# Fitting a nanobody to a helical patch on an IS110-like transposase

How does a binder cover a hydrophobic patch while accommodating the polar groups around it? Burying phenylalanine, methionine and alanine is favorable, but any charge or amide that loses its water needs a new partner. A largely helical site on a transposase IS110-like N-terminal domain-containing protein from Cyanophyceae poses this problem to a 116-residue nanobody.

Target sequence: MTKQWIGIDVSKKRLDIYIRPTGEAFSCDNTPAEIAQLVERLKTKNPTLVVLEATGKLHIEAATAIANAGIAIAVINPRQIRDFARAAGKLAKTDAIDAQILAHFAEVMQPSVRPLPSEQTQKLNDLVTRGSNAIL

Starting nanobody: QLQLVESGGGLVQAGGSMRLSCAASGTISGLLVGWHRQAPGKQRELVAKIFNDFTYYDDSVKGRFTISRDNTKNTVYLQMNSLKVEDTAVYYCAAKGLRPGSPTYWGQGTQVTVSS

Modelled complex:
């Protein structure tokens, strides 16, 4: 079975997907409905690892949905992706990271999957934050 | 052509520690560098790899082994702690550029033997 490595480039309005080694690429809107459809499509690919970079909060909904579907996903520090891109010869000082670079990173680096916070842990974190703000 | 020379192998008691070194004949900056090992009768397996500040460890060594690098000496290290008999193997250093078509360079290997 050929392993598949997926990069997802997240922006406010869009998700861009690239799959190695096939070279398949597609896009969808960064909305809950489109993310649900993306998850079902990704399930049919049986991917080895999905990689995306941390983009403030823009990536969280997609990353959470993919992880909840049982798909291995790693969220990577933007500096590490940029350093990789430079070393791989995809240089420009201000080049945007794209899904192809992220898929390449997944294949080469095989970053460890980190568990996303559980729904129960998320609720506890929300209560702590709300309580801290109330005291202040 | 990049040459890699491993050193630091030898005999060590279980529970002991050992540090392997991989000296490169040229710059390792920008290269993916890793340690592989091959036990008798087994296939060569990845142990750890490093690129800049990104590191990866096989589950069998996580928490016991640490990979690090010194770019000014063109050297990569593998610190091996809490050694087990099953860590006995020939350890190989490998380095690869990330540009398409980059070759993988291998060292000759260094024997690590863990006795009980």
């Amino acid at each position: 079975m050929t392993k598949q490595w997926i990069g997802i480039d997240v922006s406010k309005k869009r998700l861009d997907i690239y799959i190695r080694p096939t070279g398949e690429a597609f896009s969808c809107d960064n909305t809950p409905a489109e993310i649900a459809q993306l998850v079902e499509r990704l399930k049919t690919k049986n991917p080895t690892l999905v990689v995306l970079e941390a983009t403030g909060k823009l990536h969280i909904e997609a990353a959470t949905a993919i992880a909840n579907a049982g798909i291995a996903i790693a969220v990577i520090n933007p500096r590490q992706i940029r350093d990789f891109a430079r070393a791989a010869g995809k240089l420009a000082k201000t080049d945007a990271i794209d899904a192809q670079i992220l898929a390449h990173f997944a294949e080469v680096m095989q970053p460890s999957v980190r568990p996303l916070p559980s729904e129960q842990t998320q609720k506890l974190n929300d209560l702590v934050t709300r309580g801290s703000n109330a005291i202040l | 052509q990049l040459q890699l020379v491993e050193s630091g192998g030898g005999l060590v008691q279980a529970g002991g520690s050992m540090r392997l070194s991989c000296a490169a004949s040229g710059t390792i900056s920008g290269l993916l560098v890793g340690w592989h090992r091959q036990a008798p009768g087994k296939q060569r397996e990845l142990v750890a790899k490093i690129f800049n500040d990104f590191t990866y460890y096989d589950d069998s060594v996580k928490g016991r082994f640490t990979i690090s690098r010194d770019n000014t000496k063109n050297t990569v290290y593998l610190q091996m702690n809490s050694l087990k008999v099953e860590d006995t193997a020939v350890y190989y250093c490998a380095a690869k550029g990330l540009r398409p078509g980059s070759p993988t360079y291998w060292g000759q290997g260094t024997q690590v033997t863990v006795s009980s």

Every structure and outcome here comes from computational prediction, not from an assay. Numbering is sequential along each chain and follows no antibody scheme.

At the start, binder L32 in CDR1 and K49, F51 and F54 in CDR2 surround target M109. Binder L98 and R99, in CDR3, lie along the target between F84 and G89.

## F54V

Binder F54 rests against target F105, M109 and P111. How does F54V rate as a change to predicted binding?

Beneficial, most likely, and this mutant becomes the current lead. Valine keeps target F105 and M109 and trades P111 for Q80. Binder N52 gains a hydrogen bond to target D83, while binder R99 loosens from target A88. The smaller side chain may let CDR2 settle closer.

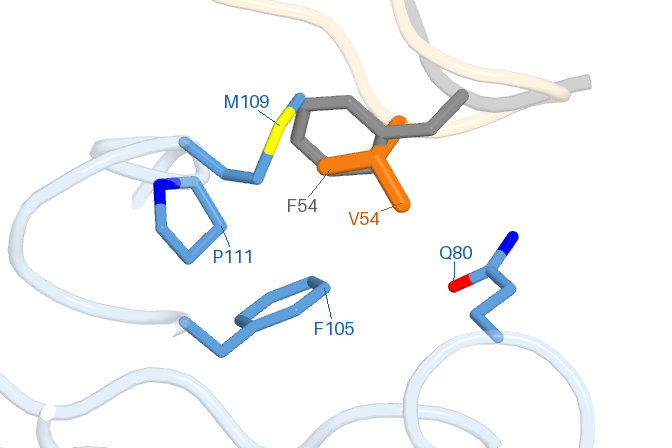
F54V beside target Q80, F105, M109 and P111, with the old side chain gray, the new one orange and target residues blue. In every panel, a dashed line is a polar contact in that particular model; the description keeps to bonds found in a majority of the models.

## F51D and R99F

Binder F51 contacts target D83, F84, A87 and M109, while binder R99 grazes target A87, A88 and G89. Should the F51D and R99F mutant be a priority to make?

No, predicted binding falls sharply, and no reliable pose emerges. Replacing a well-packed ring with a carboxylate near target D83 is a plausible cause, but the mutations are not separated.

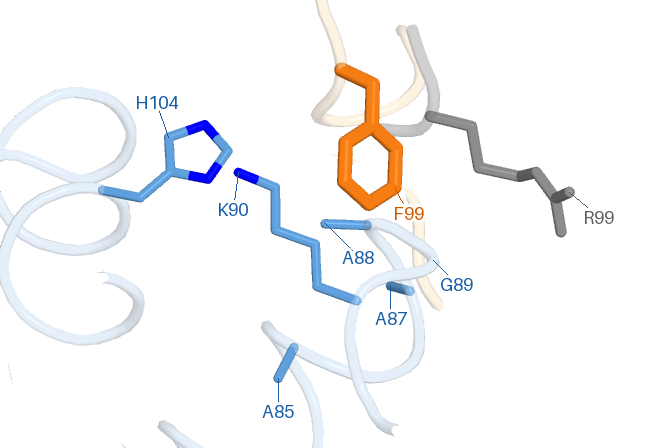
R99F overlaid on the earlier pose, near target A87, A88, G89 and K90.

## V54I

Binder V54 touches target Q80, F105 and M109. Does V54I reduce predicted binding?

No, it holds, and the lead keeps valine. Isoleucine meets the same residues, while the pose shifts and binder D53 gains a hydrogen bond to target Q80. The extra carbon seems to fit without adding useful packing.

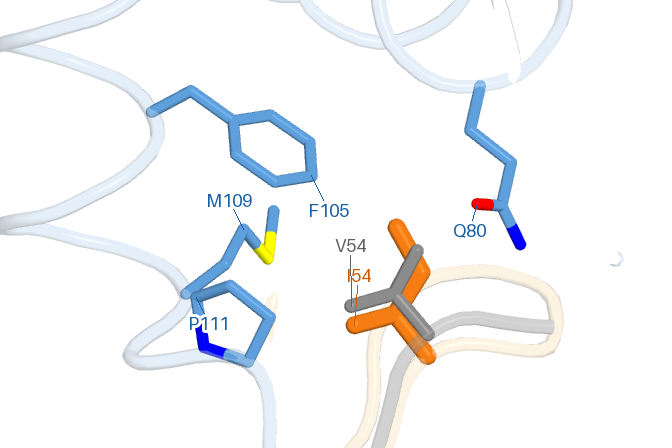
V54I with target Q80, F105, M109 and P111.

## Y56R

Binder Y56, in CDR2, lies against target loop residue Q110. Is the predicted effect of Y56R on affinity positive, negative or null?

About null, so tyrosine stays. Arginine also lies against target Q110, and binder N52 gains a hydrogen bond to target Q80. This contact apparently needs no aromatic ring.

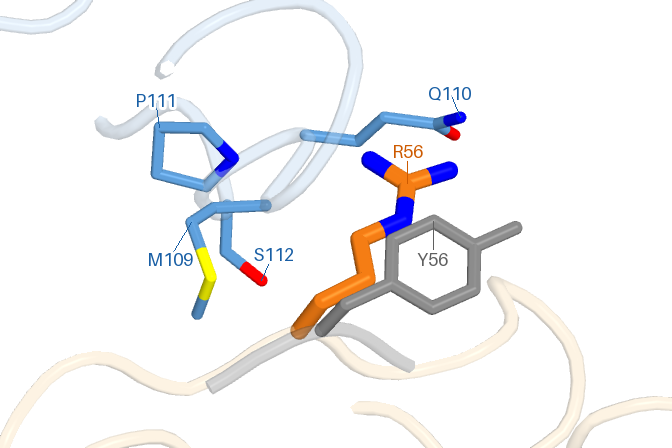
Y56R with target M109, Q110, P111 and S112.

## V54N

Binder V54 offers a nonpolar surface to target Q80, F105 and M109. Would the polar mutation V54N make modelled binding worse or better?

Neither, and the lead is unchanged. Asparagine keeps target F105 and M109 but loses Q80, and binder K49 gains a hydrogen bond to target Q110. With valine, isoleucine and asparagine faring alike, being smaller than phenylalanine may matter more here than being hydrophobic.

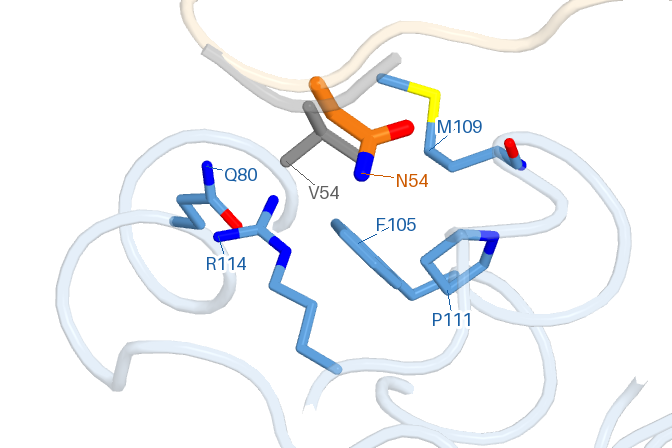
V54N among target Q80, F105, M109, P111 and R114.

## G30D, N52V and K96D

Binder G30 in CDR1 brushes target A87, binder N52 hydrogen-bonds to target D83, and binder K96 in CDR3 has no steady target contact. Is the target expected to be bound less tightly after G30D, N52V and K96D?

No, more tightly, and all three enter the current lead. Binder D30 still brushes target A87, binder V52 only skims target R79 and D83, and binder D96 finds no steady partner. The gains lie elsewhere: binder D53 forms a salt bridge with target R79 and a hydrogen bond to Q80, and binder R99 settles onto target A88. The benefit may come from repositioned loops or added negative charge, and no single mutation can claim it.

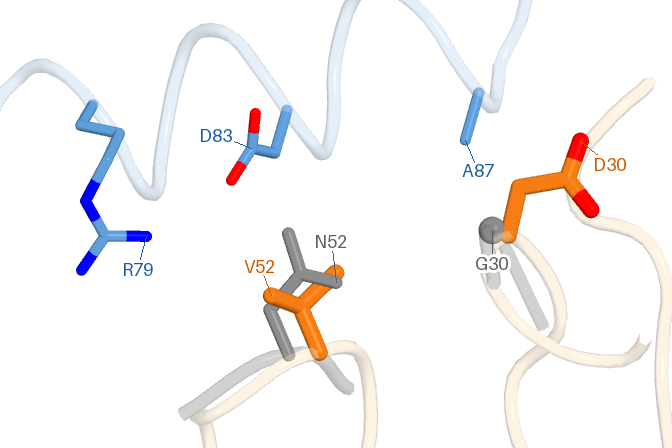
N52V and G30D with target R79, D83 and A87.

## V52A, Y56R and R99D

Binder V52 skims target R79 and D83, binder Y56 meets target Q110, and binder R99 covers target A88 and G89. How do V52A, Y56R and R99D rate together for predicted binding?

Very harmful, most likely, and the mutant is dropped. It cannot be placed with confidence, so contacts offer no explanation. The earlier tolerance of Y56R turns suspicion toward the other two mutations.

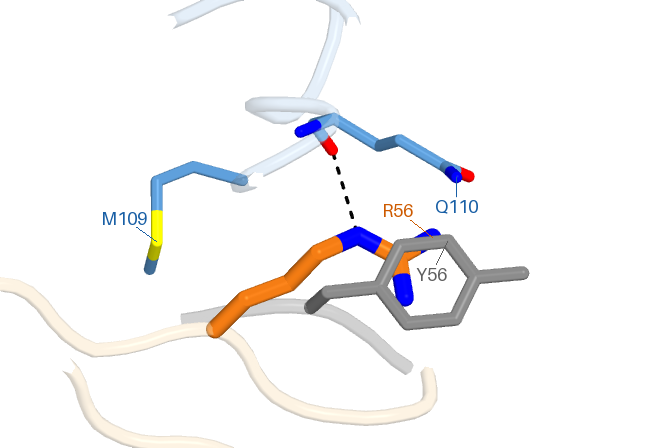
Y56R beside target M109 and Q110.

## Y56K

Binder Y56 leans on target Q110. Does Y56K deserve priority when choosing binders to make?

Not particularly, since predicted binding is about the same, and tyrosine remains. Lysine keeps the packing and adds a hydrogen bond to the backbone of target Q110. That bond may do little more than replace one to water.

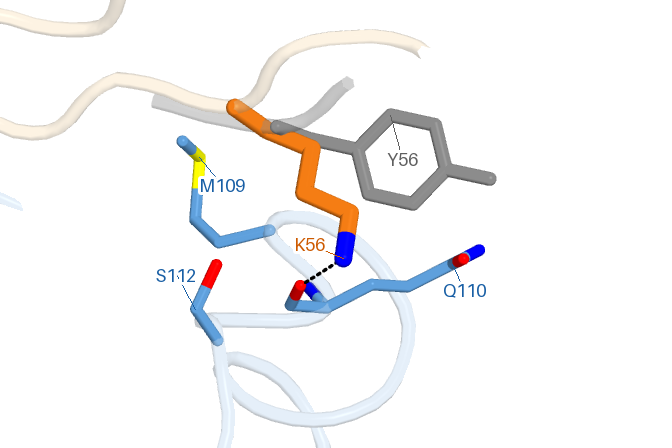
Y56K with target M109, Q110 and S112.

## V52H and R99V

Binder V52 lightly touches target R79 and D83, and binder R99 rests on target A88 and G89. Do V52H and R99V reduce computed binding?

No, it holds, though neither is carried forward. In a shifted pose, histidine packs against target D83 and hydrogen-bonds to it, while valine keeps only target A88. Arginine is thus replaceable in this pairing, although a gain at one position could mask a loss at the other.

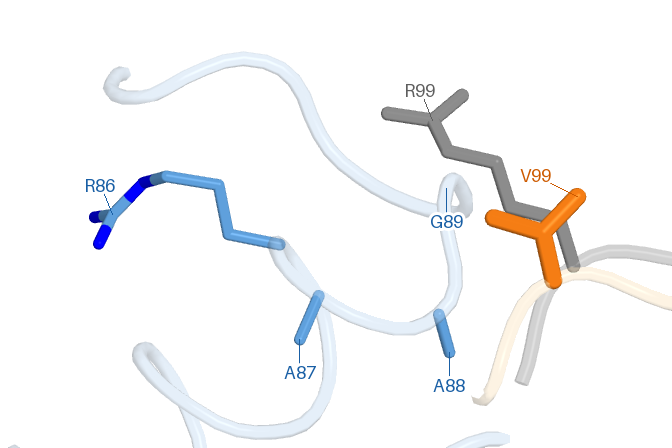
R99V beside target R86, A87, A88 and G89.

## D30G, K49M and L98I

Binder D30 grazes target A87. Binder K49 hydrogen-bonds to the backbone of target V108 and touches M109, and binder L98 sits on target F84, A87 and A88. Is the predicted effect of D30G, K49M and L98I on affinity positive, negative or null?

Strongly negative, so the lead stands. No dependable pose is found. Methionine cannot donate lysine's hydrogen bond, isoleucine branches differently from leucine, and glycine adds flexibility, so any of the three could contribute.

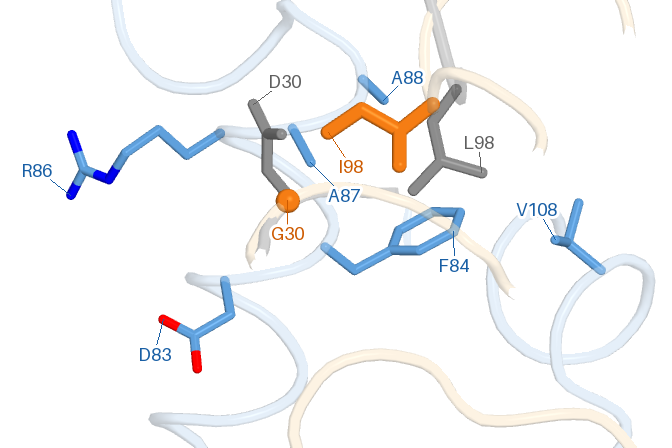
L98I and D30G overlaid on the earlier pose, near target F84, A87, A88 and V108.

## Y56R and R99D

Binder Y56 contacts target Q110, and binder R99 contacts target A88 and G89. Would Y56R with R99D make predicted binding worse or better?

Much worse, with no trustworthy pose, and the pair is discarded. The loss therefore does not require V52A. Since arginine and lysine are each tolerated at binder position 56, R99D is the likelier cause. A short carboxylate may sit poorly against a methyl group and backbone carbonyls.

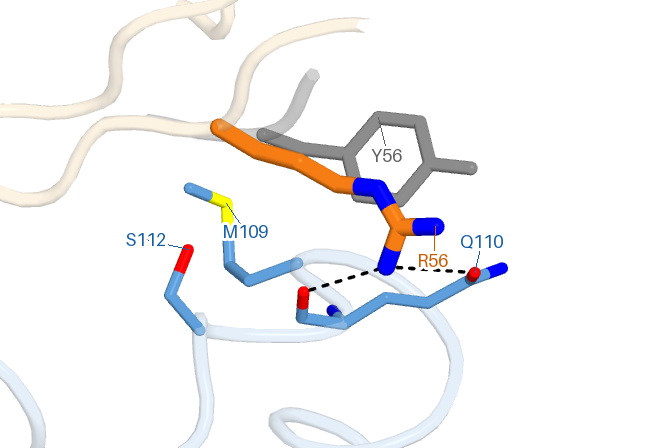
Y56R near target M109, Q110 and S112.

## F51Y

Binder F51 nestles among target D83, F84, A87 and M109. Is the target predicted to be bound less tightly after F51Y?

Yes, far less tightly, and phenylalanine stays. One added hydroxyl leaves the complex without a well-defined pose. The snug, mostly nonpolar surroundings probably offer it too little room or no suitable hydrogen-bond partner.

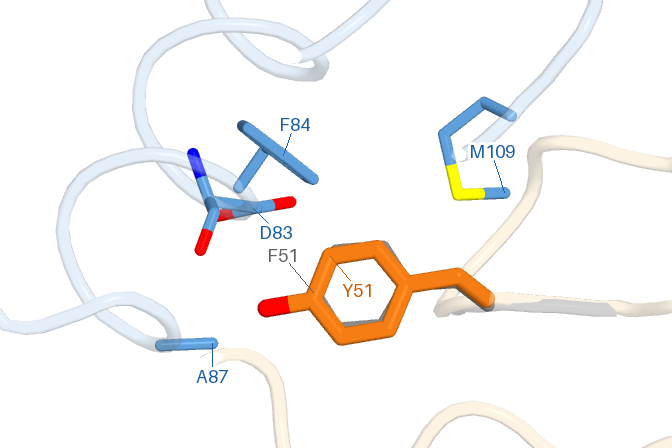
F51Y overlaid on the earlier pose, among target D83, F84, A87 and M109.

## D30G, V52A and D96R

Binder D30 brushes target A87, binder V52 skims target R79 and D83, and binder D96 makes no lasting target contact. How do D30G, V52A and D96R rate for modelled binding?

Very harmful, most likely, and none is kept. The pose shifts, and binder D53 loses its salt bridge with target R79. The alanine just reaches target A87, while the glycine and arginine make no steady contact. These peripheral positions may act through loop shape or overall charge, but their shares are unresolved.

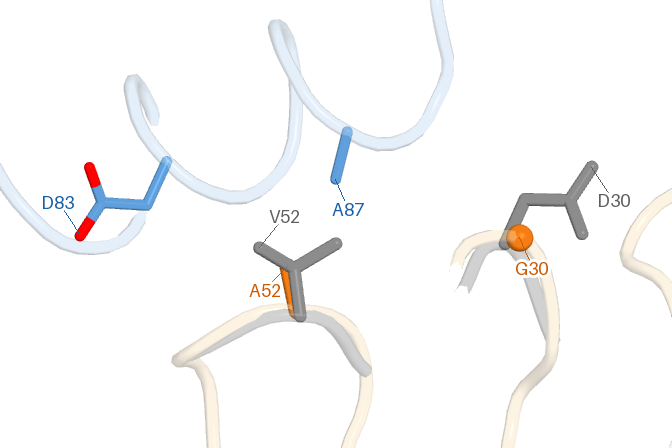
V52A and D30G near target D83 and A87, with the old binder overlaid on the new pose.

## D53E

Binder D53, in CDR2, forms a salt bridge with target R79 and a hydrogen bond to Q80. Should D53E be high on the list to make?

No, predicted binding drops steeply, and aspartate stays. Glutamate loses both interactions and merely grazes target Q80. The charge is the same, so the extra methylene probably carries the carboxylate out of position.

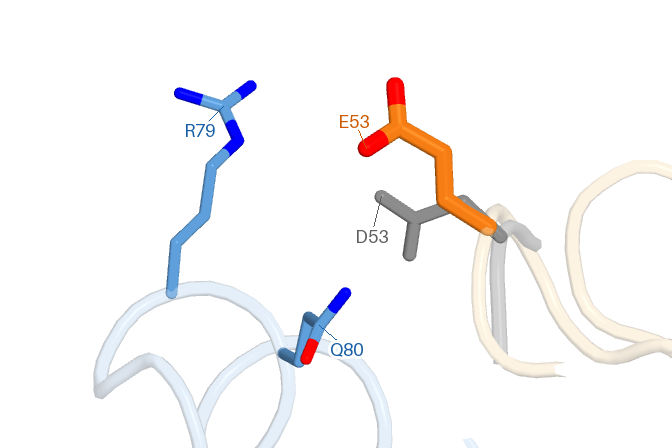
D53E with target R79 and Q80.

## L32Y, F51V and R99L

Binder L32 touches target M109, binder F51 contacts target D83, F84, A87 and M109, and binder R99 covers target A88 and G89. Do L32Y, F51V and R99L reduce predicted binding?

Yes, greatly, and the lead is retained. No reliable pose is available to interpret. Losing the ring at binder position 51 is a reasonable suspect given that position's sensitivity, though the new tyrosine could also crowd target M109.

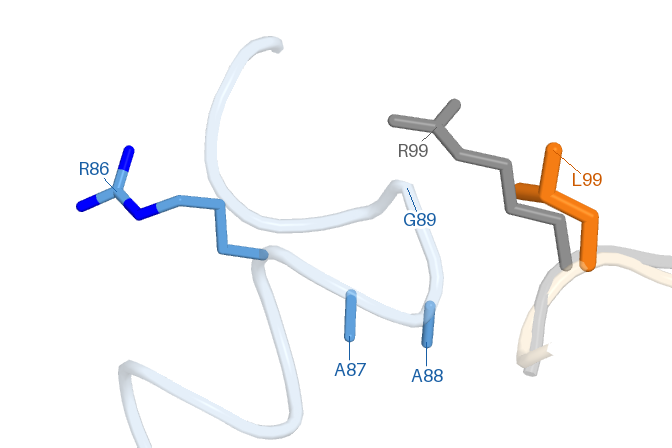
R99L overlaid on the earlier pose, beside target R86, A87, A88 and G89.

## L98I and R99N

Binder L98 lies on target F84, A87 and A88, and binder R99 on target A88 and G89. Is the computed effect of L98I and R99N on affinity positive, negative or null?

Strongly negative, and both are rejected. Yet isoleucine keeps leucine's partners, adds target V108 and makes a backbone hydrogen bond with target H104. Asparagine loses target G89 but touches A88 and hydrogen-bonds to its backbone. These contacts do not explain so large a loss.

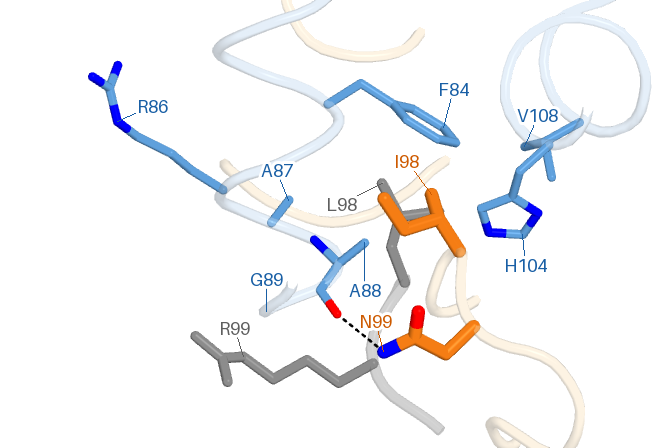
L98I and R99N with target F84, A87, A88, G89, H104 and V108.

## L32V and Y57L

Binder L32 rests on target M109, while binder Y57 in CDR2 has no steady target contact. Would L32V and Y57L make predicted binding worse or better?

Better, and this mutant becomes the current lead. Valine keeps target M109, and the new leucine stays out of steady contact. Binder D30 now packs against target A87, and binder L98 reaches target V108. Smaller side chains may allow closer seating, but neither mutation is tested alone.

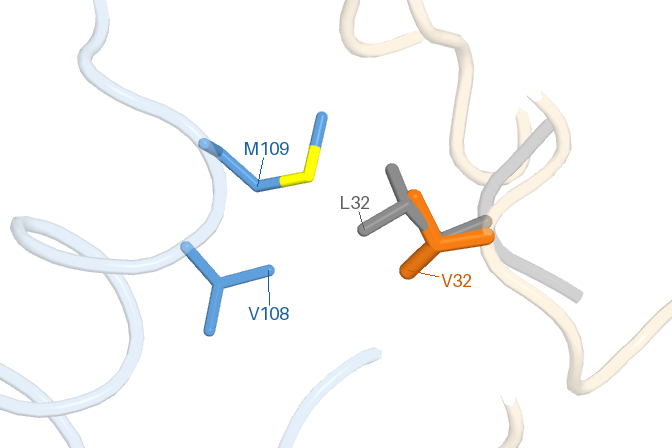
L32V beside target V108 and M109.

## What this target wants from a binder

The best design overall carries G30D, L32V, N52V, F54V, Y57L and K96D. Its interface is modelled with confidence, and its predicted binding is far better than the starting nanobody's.

Final sequence: QLQLVESGGGLVQAGGSMRLSCAASGTISDLVVGWHRQAPGKQRELVAKIFVDVTYLDDSVKGRFTISRDNTKNTVYLQMNSLKVEDTAVYYCAADGLRPGSPTYWGQGTQVTVSS

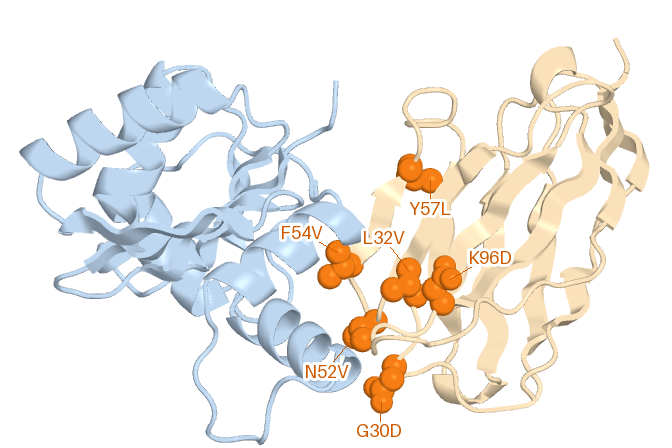
The final complex, with the target pale blue, the binder pale orange and side chains that differ from the start as orange spheres.

The predictions favor a nonpolar center, with binder F51 against target F84, A87 and M109, binder L98 across target F84, A87, A88 and V108, and binder V32 on target M109. At binder position 54, valine, isoleucine or asparagine suits the site better than phenylalanine.

Around that center they favor well-placed polar groups. Binder K49 bonds to the backbone of target V108, and binder D53 to target Q80, although the earlier salt bridge to target R79 is not among the final contacts. Binder position 56 accepts tyrosine, lysine or arginine, and position 99 covers target A88 with arginine or, alongside V52H, valine. Binder D30, V52 and D96 are supported only as a group, as are V32 and L57.

The predictions argue most directly against F51Y and D53E, conservative as both look, and probably against an acid at binder position 99. Mutants that remove the ring of binder F51 or carry K49M or L98I also fare badly, though always in company with other mutations.